# Mutations of a nanobody directed at an archaeal winged helix-turn-helix protein

Target sequence: MDDQDLKILGAMNAISPMSFVSPIEVNDIVKLNKMDLGDRLMLMKKLGYVDIITRDFVSSNTLPNFIAKIKLTDLGRRALKEI

Starting nanobody (VHH), numbered sequentially along the chain: QVQLVESGGGLVQPGGSLRLSCAASGSIGWFNIMGWYRQAPGKQRELVAHILSTGSANYADSVKGRFTISRDNAKNTVYLQMNSLKPEDTAVYYCNERSFDWVSGILVPARGGDSWGQGTQVTVSS

Structure prediction before any mutation:
């Protein structure tokens, strides 16, 4: 987990610490390439920091890797508190 | 702190429209989120829509396609255009503001917590 991943978690926490949020809204804050954001989110899901909902198709509300909704886990919120 | 004044509520027939306004004043953070919540009698307050100071907006599923949130950053005012109103939209609508600071590149809530308006009644009845 690097500083950019912490900025993503921080943006998710600011929008809503307990609910699913839009990765598009998160990217309006962190301003990454959408493929890079999607790759970081999938790795953070694998490590247990976030939950992810995907769709079967790409739309204006999804990332190119089909991520549609994202949510902090307890572990993700704890990672923010440790900094 | 931040003061919020709502206006624009009222009585309207099903299928009608209303436009809510919320003017913010006081110590508003550079990055903030303004939004509308609603509470019907006997129910919990729920998010209707919010809009970031960057302009990005999000909506509850129950209002998508019918409601539009917008903001005028020069006036620190947020608007909720409510179209195709249904009896189920009847509630007190509250404006909310959350301010944030950047700390080492991470957003953290500004001191003082959320600010809330007094609420404005929206009644949709035939």
């Amino acid at each position: 987990m690097d500083d950019q991943d912490l900025k993503i978690l921080g943006a998710m926490n600011a929008i809503s610490p307990m609910s699913f949020v839009s990765p598009i809204e998160v990217n309006d804050i962190v301003k990454l390439n959408k493929m890079d954001l999607g790759d970081r989110l999938m790795l953070m899901k694998k490590l247990g920091y976030v939950d992810i909902i995907t769709r079967d198709f790409v739309s204006s509300n999804t990332l190119p890797n089909f991520i549609a909704k994202i949510k902090l886990t307890d572990l993700g919120r704890r990672a923010l508190k440790e900094i | 702190q931040v003061q919020l004044v709502e206006s624009g509520g009222g009585l309207v027939q099903p299928g009608g429209s209303l436009r809510l306004s919320c003017a913010a004043s006081g110590s508003i953070g550079w990055f903030n989120i303004m939004g509308w919540y609603r509470q019907a009698p006997g129910k919990q307050r729920e998010l209707v829509a919010h809009i970031l100071s960057t302009g990005s907006a999000n909506y509850a599923d129950s209002v998508k396609g019918r409601f539009t949130i917008s903001r005028d950053n020069a006036k620190n005012t947020v608007y909720l255009q409510m179209n195709s109103l249904k009896p189920e939209d009847t509630a007190v609508y509250y404006c909310n503001e959350r301010s944030f600071d950047w700390v080492s590149g991470i957003l953290v809530p500004a001191r003082g917590g959320d600010s809330w308006g007094q609420g404005t009644q929206v009644t949709v009845s035939s």

All structures were modelled, and whether a mutation strengthened, weakened or maintained binding was decided by computation rather than measurement.

## Trial 1: F31Y and S56K

Together, F31Y in CDR1 and S56K in CDR2 were predicted to impair binding. In the starting design, F31 lay against target I29 and S56 hydrogen-bonded to target D28. The variant could not be placed reliably on the target, so it was unclear whether the added hydroxyl or the long lysine was responsible. The starting design remained the parent sequence.

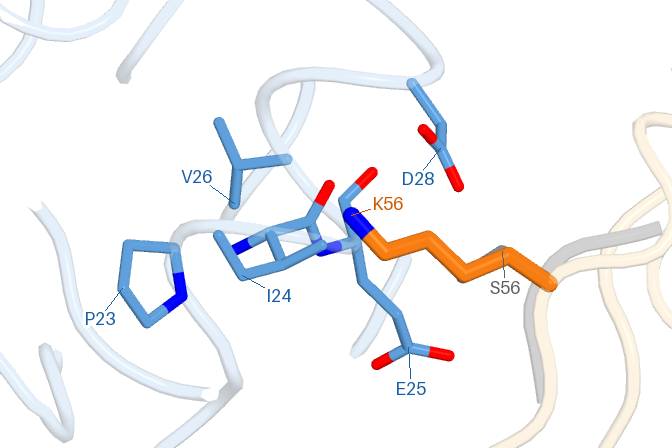
S56K near target E25 and D28, with the variant laid onto the earlier pose (old side chain gray, new side chain orange, target residues blue). These views use one predicted model apiece and draw its polar contacts as dashes; a bond that most other predictions lack is treated as absent in the text.

## Trial 2: W30S, W102S and L107I

Predicted binding was stronger with W30S in CDR1 plus W102S and L107I in CDR3, and this variant became the parent sequence. Position 30 had no persistent target contact before or after. Serine at 102 gave up the tryptophan's contact with target I29, while isoleucine at 107 kept target A14 but lost I29. These losses did not explain the gain, which could not be assigned to one mutation.

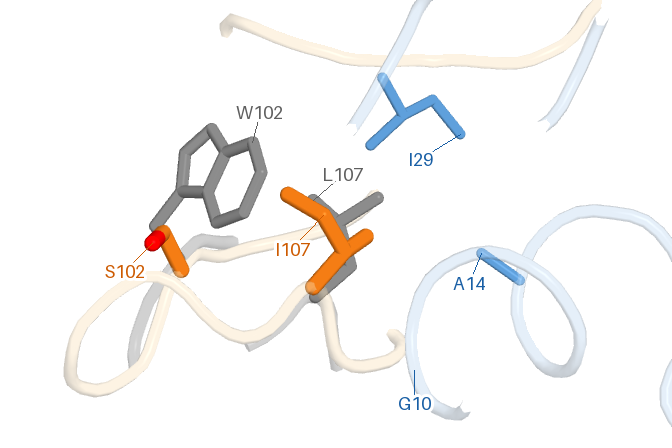
L107I and W102S with target G10, A14 and I29.

## Trial 3: D101Y and S102Y

The CDR3 pair D101Y and S102Y was predicted to be neutral and was not adopted. Neither residue at 101 engaged the target consistently, and Y102 only grazed target I29. Binder I107 gained a contact with target G10, without evident benefit.

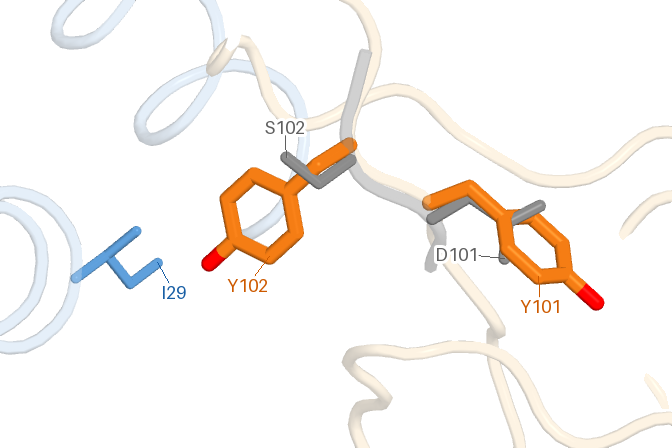
S102Y and D101Y with target I29.

## Trial 4: L52G and F100W

The variant carrying L52G in CDR2 and F100W in CDR3 was expected to be a much weaker binder. In the parent sequence, L52 rested against target E25 and I29, and F100 against target A14. No dependable binding mode was found for the variant. Glycine may have left a cavity, or tryptophan may have crowded the small alanine.

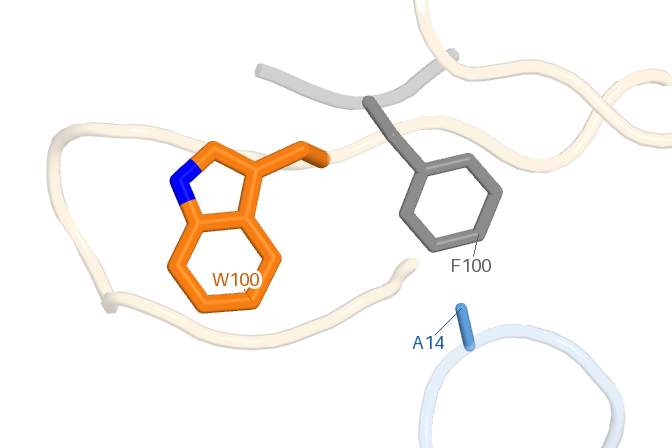
F100W beside target A14, with the variant laid onto the earlier pose.

## Trial 5: F31L and S104I

F31L, combined with S104I in CDR3, was predicted to be strongly deleterious. The mutations removed the aromatic ring adjoining target I29 and put a branched hydrophobic group where serine had brushed target K7. The modelled complex was too uncertain to show which mattered.

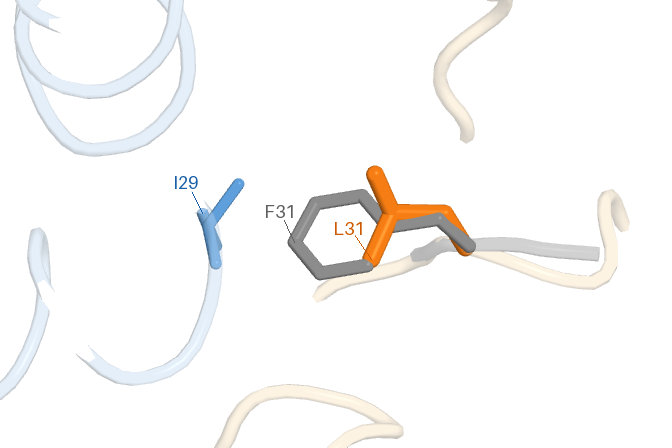
F31L beside target I29.

## Trial 6: D101Y and I107L

D101Y with the reversion I107L was predicted to improve binding, and both entered the parent sequence. Position 101 still had no lasting contact, whereas L107 kept target A14 and regained I29. Leucine branches farther from the backbone than isoleucine and may have bridged these nonpolar residues better, although an indirect contribution from Y101 remained possible.

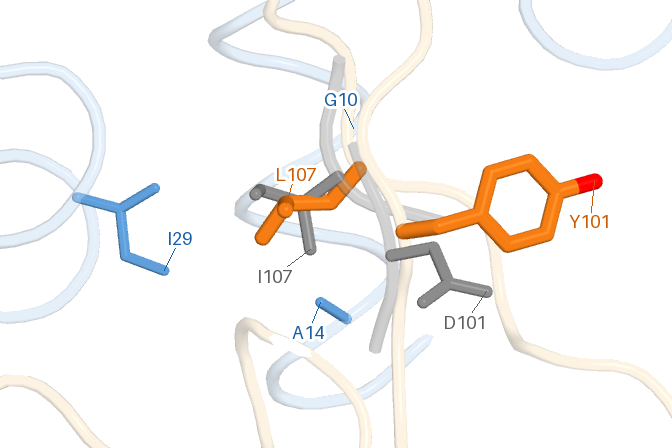
I107L and D101Y with target G10, A14 and I29.

## Trial 7: Y101R, I106K and L107I

Predicted binding was far weaker after the CDR3 mutations Y101R, I106K and L107I, which were discarded. Y101 had no stable partner, but I106 had nestled against target L6, K7 and I83, and L107 had spanned target A14 and I29. The variant's placement was unreliable. A lysine in this largely nonpolar patch, next to the target's own K7, was a plausible but unisolated cause.

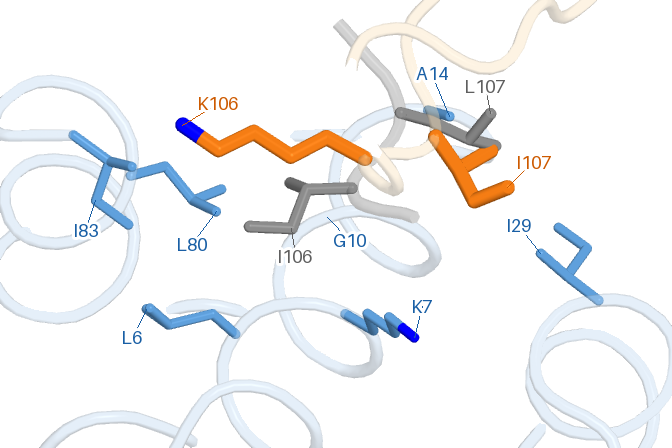
I106K and L107I with target residues including L6, K7, A14, I29 and I83.

## Trial 8: T54Y

The single CDR2 mutation T54Y was predicted to be deleterious. Threonine had only skimmed target D28, while tyrosine lay against both D28 and I29. The added contact thus brought no advantage, perhaps because the large, rigid ring fitted this site poorly, and T54 was kept.

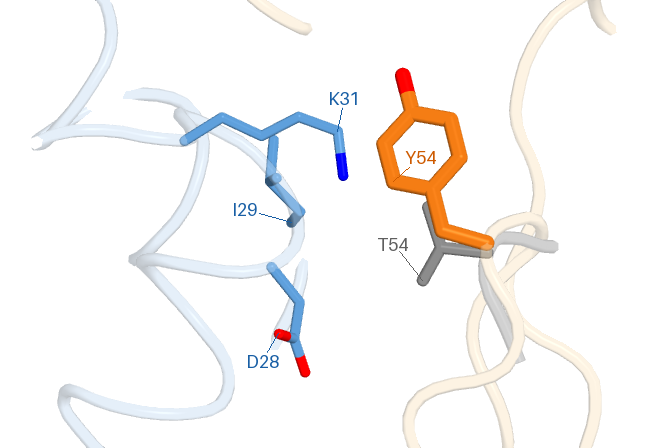
T54Y with target D28, I29 and K31.

## Trial 9: F31L, S56R and F100T

F31L, S56R and F100T together were predicted to impair binding severely. L31 still met target I29, and T100 still met target A14. R56 replaced the serine's hydrogen bond to target D28 with a salt bridge and also reached I24 and E25. Losing two aromatic rings may have outweighed the new charge pair, or arginine may itself have been unsuitable.

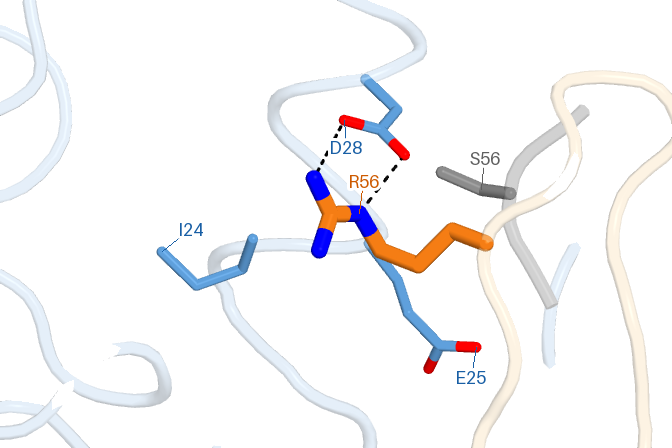
S56R with target I24, E25 and D28.

## Trial 10: S104Q

S104Q left predicted binding essentially unchanged and was not carried forward. Both polar side chains made only glancing contact with target K7, consistent with a peripheral position.

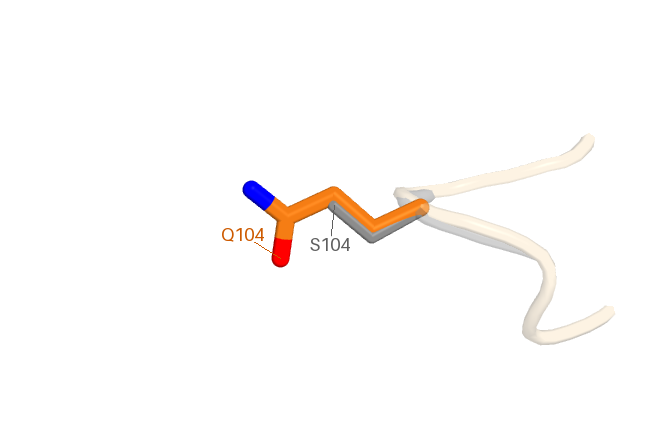
S104Q, with no target residue close enough to be drawn.

## Trial 11: S102Y

On its own, S102Y was predicted to be beneficial, and it joined the parent sequence. Tyrosine lightly touched target I29 where serine had made no steady contact, and binder T54 settled against target D28. The same tyrosine had brought no gain in trial 3, alongside D101Y and with isoleucine at 107, suggesting that its value depended on the rest of CDR3.

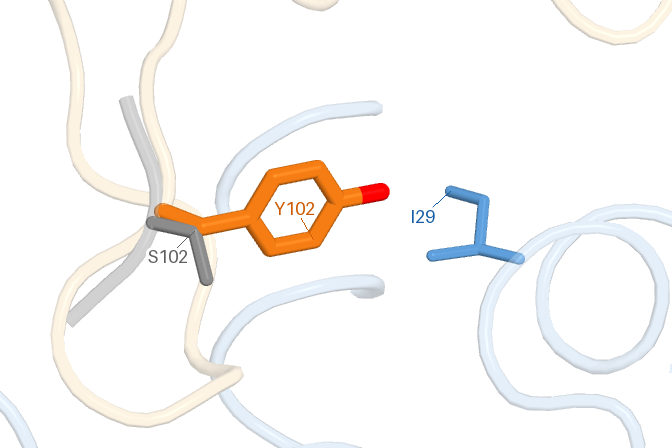
S102Y beside target I29.

## Trial 12: F31Y, I33V and L107G

A much weaker binder was expected from F31Y and I33V in CDR1 together with L107G. Y31 lost the contact with target I29, and G107, lacking a side chain, only skirted target G10 and A14. V33, like isoleucine, remained marginally in touch with target A14 and I15. Binder T54 gained a hydrogen bond to target D28, and binder N58 gained one to the target F20 backbone plus a contact with E25. These apparently did not make up for the lost hydrophobic packing.

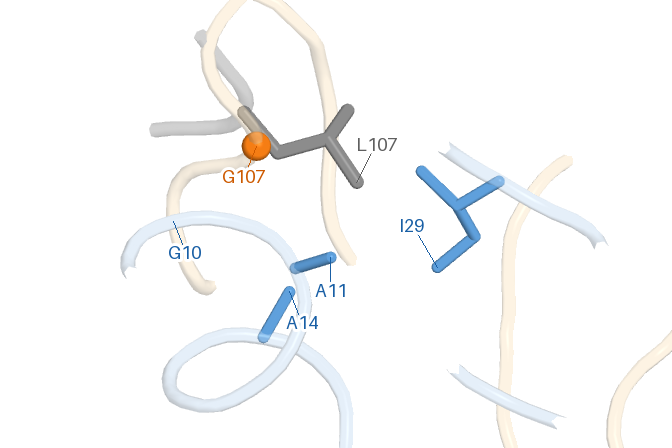
L107G with target G10, A11, A14 and I29.

## Trial 13: A57T

The CDR2 mutation A57T was predicted to be neutral and was set aside. Alanine's faint contact with target E25 disappeared, as did the packing between binder T54 and target D28, suggesting that neither contributed much.

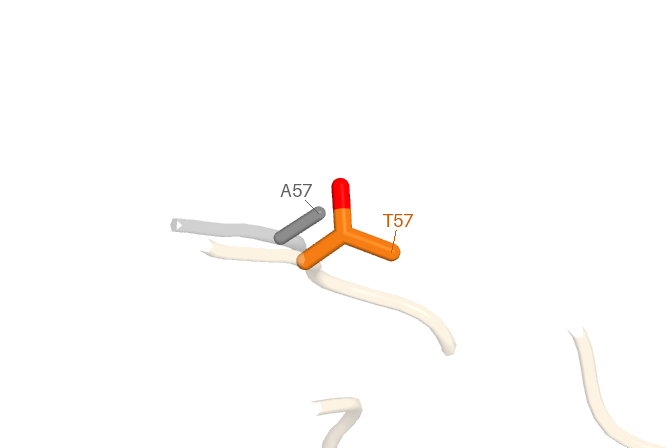
A57T, with no target residue close enough to be drawn.

## Trial 14: A57T and L107I

When A57T was paired with L107I, predicted binding was markedly weaker. T57 stayed at the fringe of target E25, I107 contacted target A11, A14 and I29, and binder T54 gained a hydrogen bond to target D28. These contacts did not account for the decline. Since A57T alone had been neutral, L107I was the likelier cause, and the gain in trial 2 may have arisen despite it.

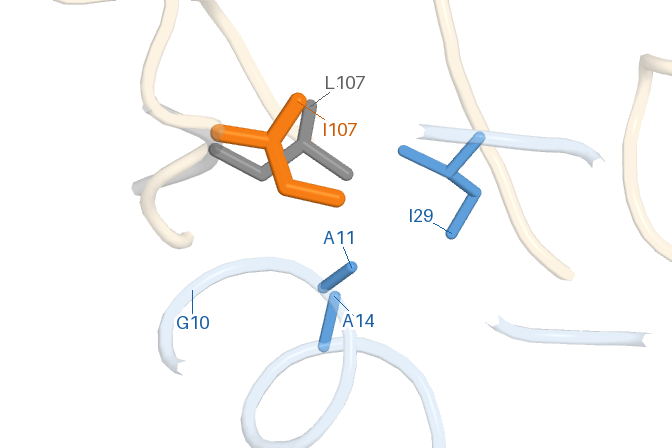
L107I with target G10, A11, A14 and I29.

## Trial 15: M34R and G105S

M34R in CDR1 and G105S in CDR3 had no appreciable effect on predicted binding, so the parent sequence was retained. Position 34 made no sustained contact with either side chain. S105 sat more closely against target K7 than glycine had, to no apparent advantage.

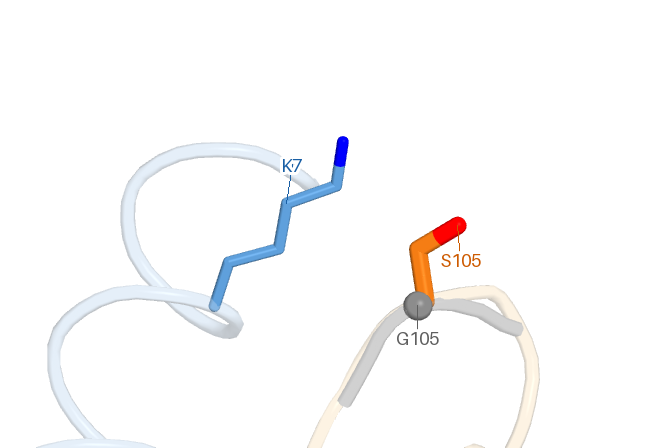
G105S beside target K7.

## Trial 16: N58S and F100Y

N58S in CDR2 with F100Y was predicted to impair binding. Position 58 kept its slight contact with target E25, while Y100 stayed against target A14 and added a hydrogen bond to its backbone. That bond may not have repaid the cost of taking the hydroxyl out of water, although N58S could also have been responsible.

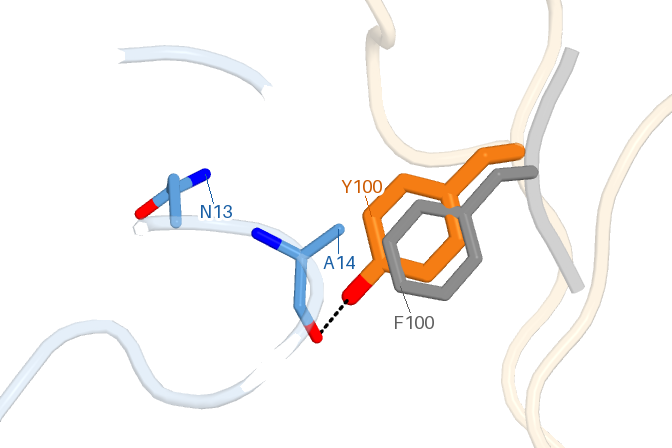
F100Y with target N13 and A14.

## Trial 17: T54I

The T54I variant was expected to be a stronger binder and became the parent sequence. Isoleucine preserved threonine's contact with target D28 and extended to I29, while binder H50 gained packing against target E25. Tyrosine had reached both D28 and I29 in trial 8 yet fared worse, so a compact aliphatic shape, branched like threonine, probably suited this site better.

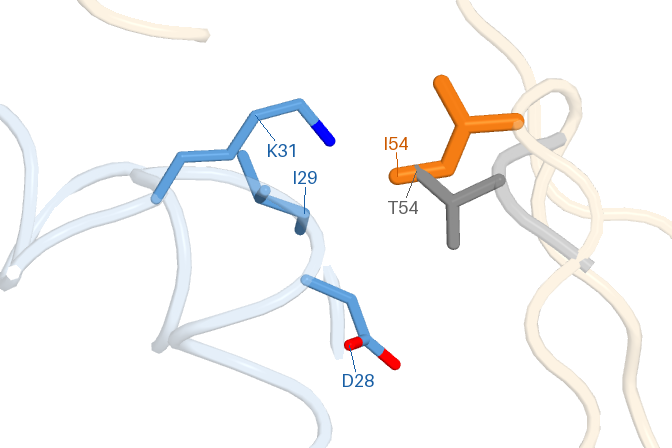
T54I with target D28, I29 and K31.

## Trial 18: I106W

I106W was predicted to be highly deleterious and was rejected. Tryptophan kept target L6 and I83 but lost K7, and the neighboring binder residue L107 lost target A14. The indole was probably too bulky for this patch and shifted the adjoining part of CDR3.

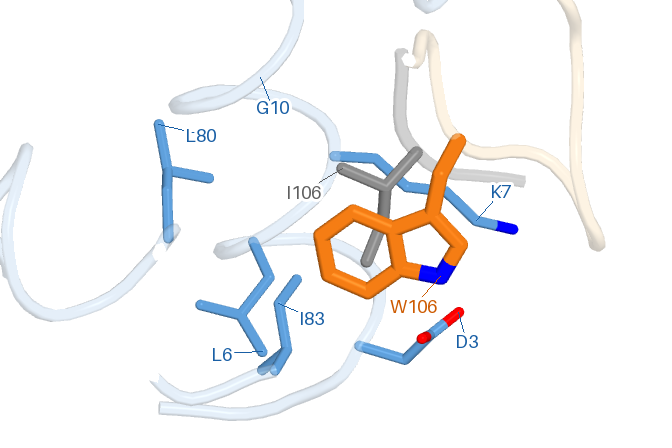
I106W with target residues including L6, K7 and I83.

## Trial 19: N58D and L107Y

Predicted binding was much weaker with N58D and L107Y, and no credible complex emerged. N58 had lightly contacted target S22 and E25, so aspartate may have been repelled by the glutamate. Tyrosine may also have overfilled the space that L107 occupied against target A14 and I29.

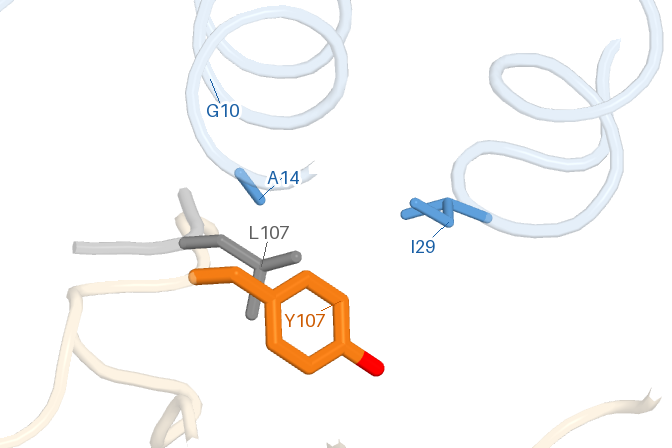
L107Y with target G10, A14 and I29.

## Resulting design and target preferences

The best design overall was that of trial 17, which differed from the start by W30S, T54I, D101Y and W102Y. It was expected to be a much stronger binder than the starting nanobody, and its interface was modelled with confidence.

Final sequence: QVQLVESGGGLVQPGGSLRLSCAASGSIGSFNIMGWYRQAPGKQRELVAHILSIGSANYADSVKGRFTISRDNAKNTVYLQMNSLKPEDTAVYYCNERSFYYVSGILVPARGGDSWGQGTQVTVSS

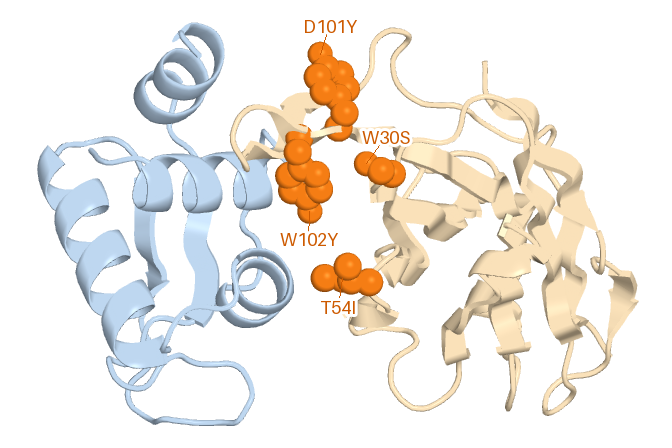
The final complex, with the target pale blue, the binder pale orange and side chains that differ from the start shown as orange spheres.

The predictions favored closely fitted hydrophobic side chains over the target's helices. Binder F31, L52, I54 and L107 surrounded target I29; I33, F100 and L107 covered target A14; and I106 met target L6, K7 and I83. Support was clearest for isoleucine at 54 and 106, followed by leucine at 107 and, with that leucine present, tyrosine at 102. Every variant replacing F31, L52 or F100 fared worse, though always with other mutations present.

Hydrogen bonds completed the modelled interface, from binder H50 to target E25, from S56 to target D28, and from R98 to the backbone of target A14 and I15. H50 and R98 were never varied, and neither variant with a long basic residue at 56 improved on serine. The mutations tried at binder positions 34, 57, 104 and 105 could be tolerated but offered no gain. The predictions argued against bulky aromatics at 54 and 106 and, less directly, against charge at 106, replacing L107, or trading hydrophobic packing for extra polar contacts.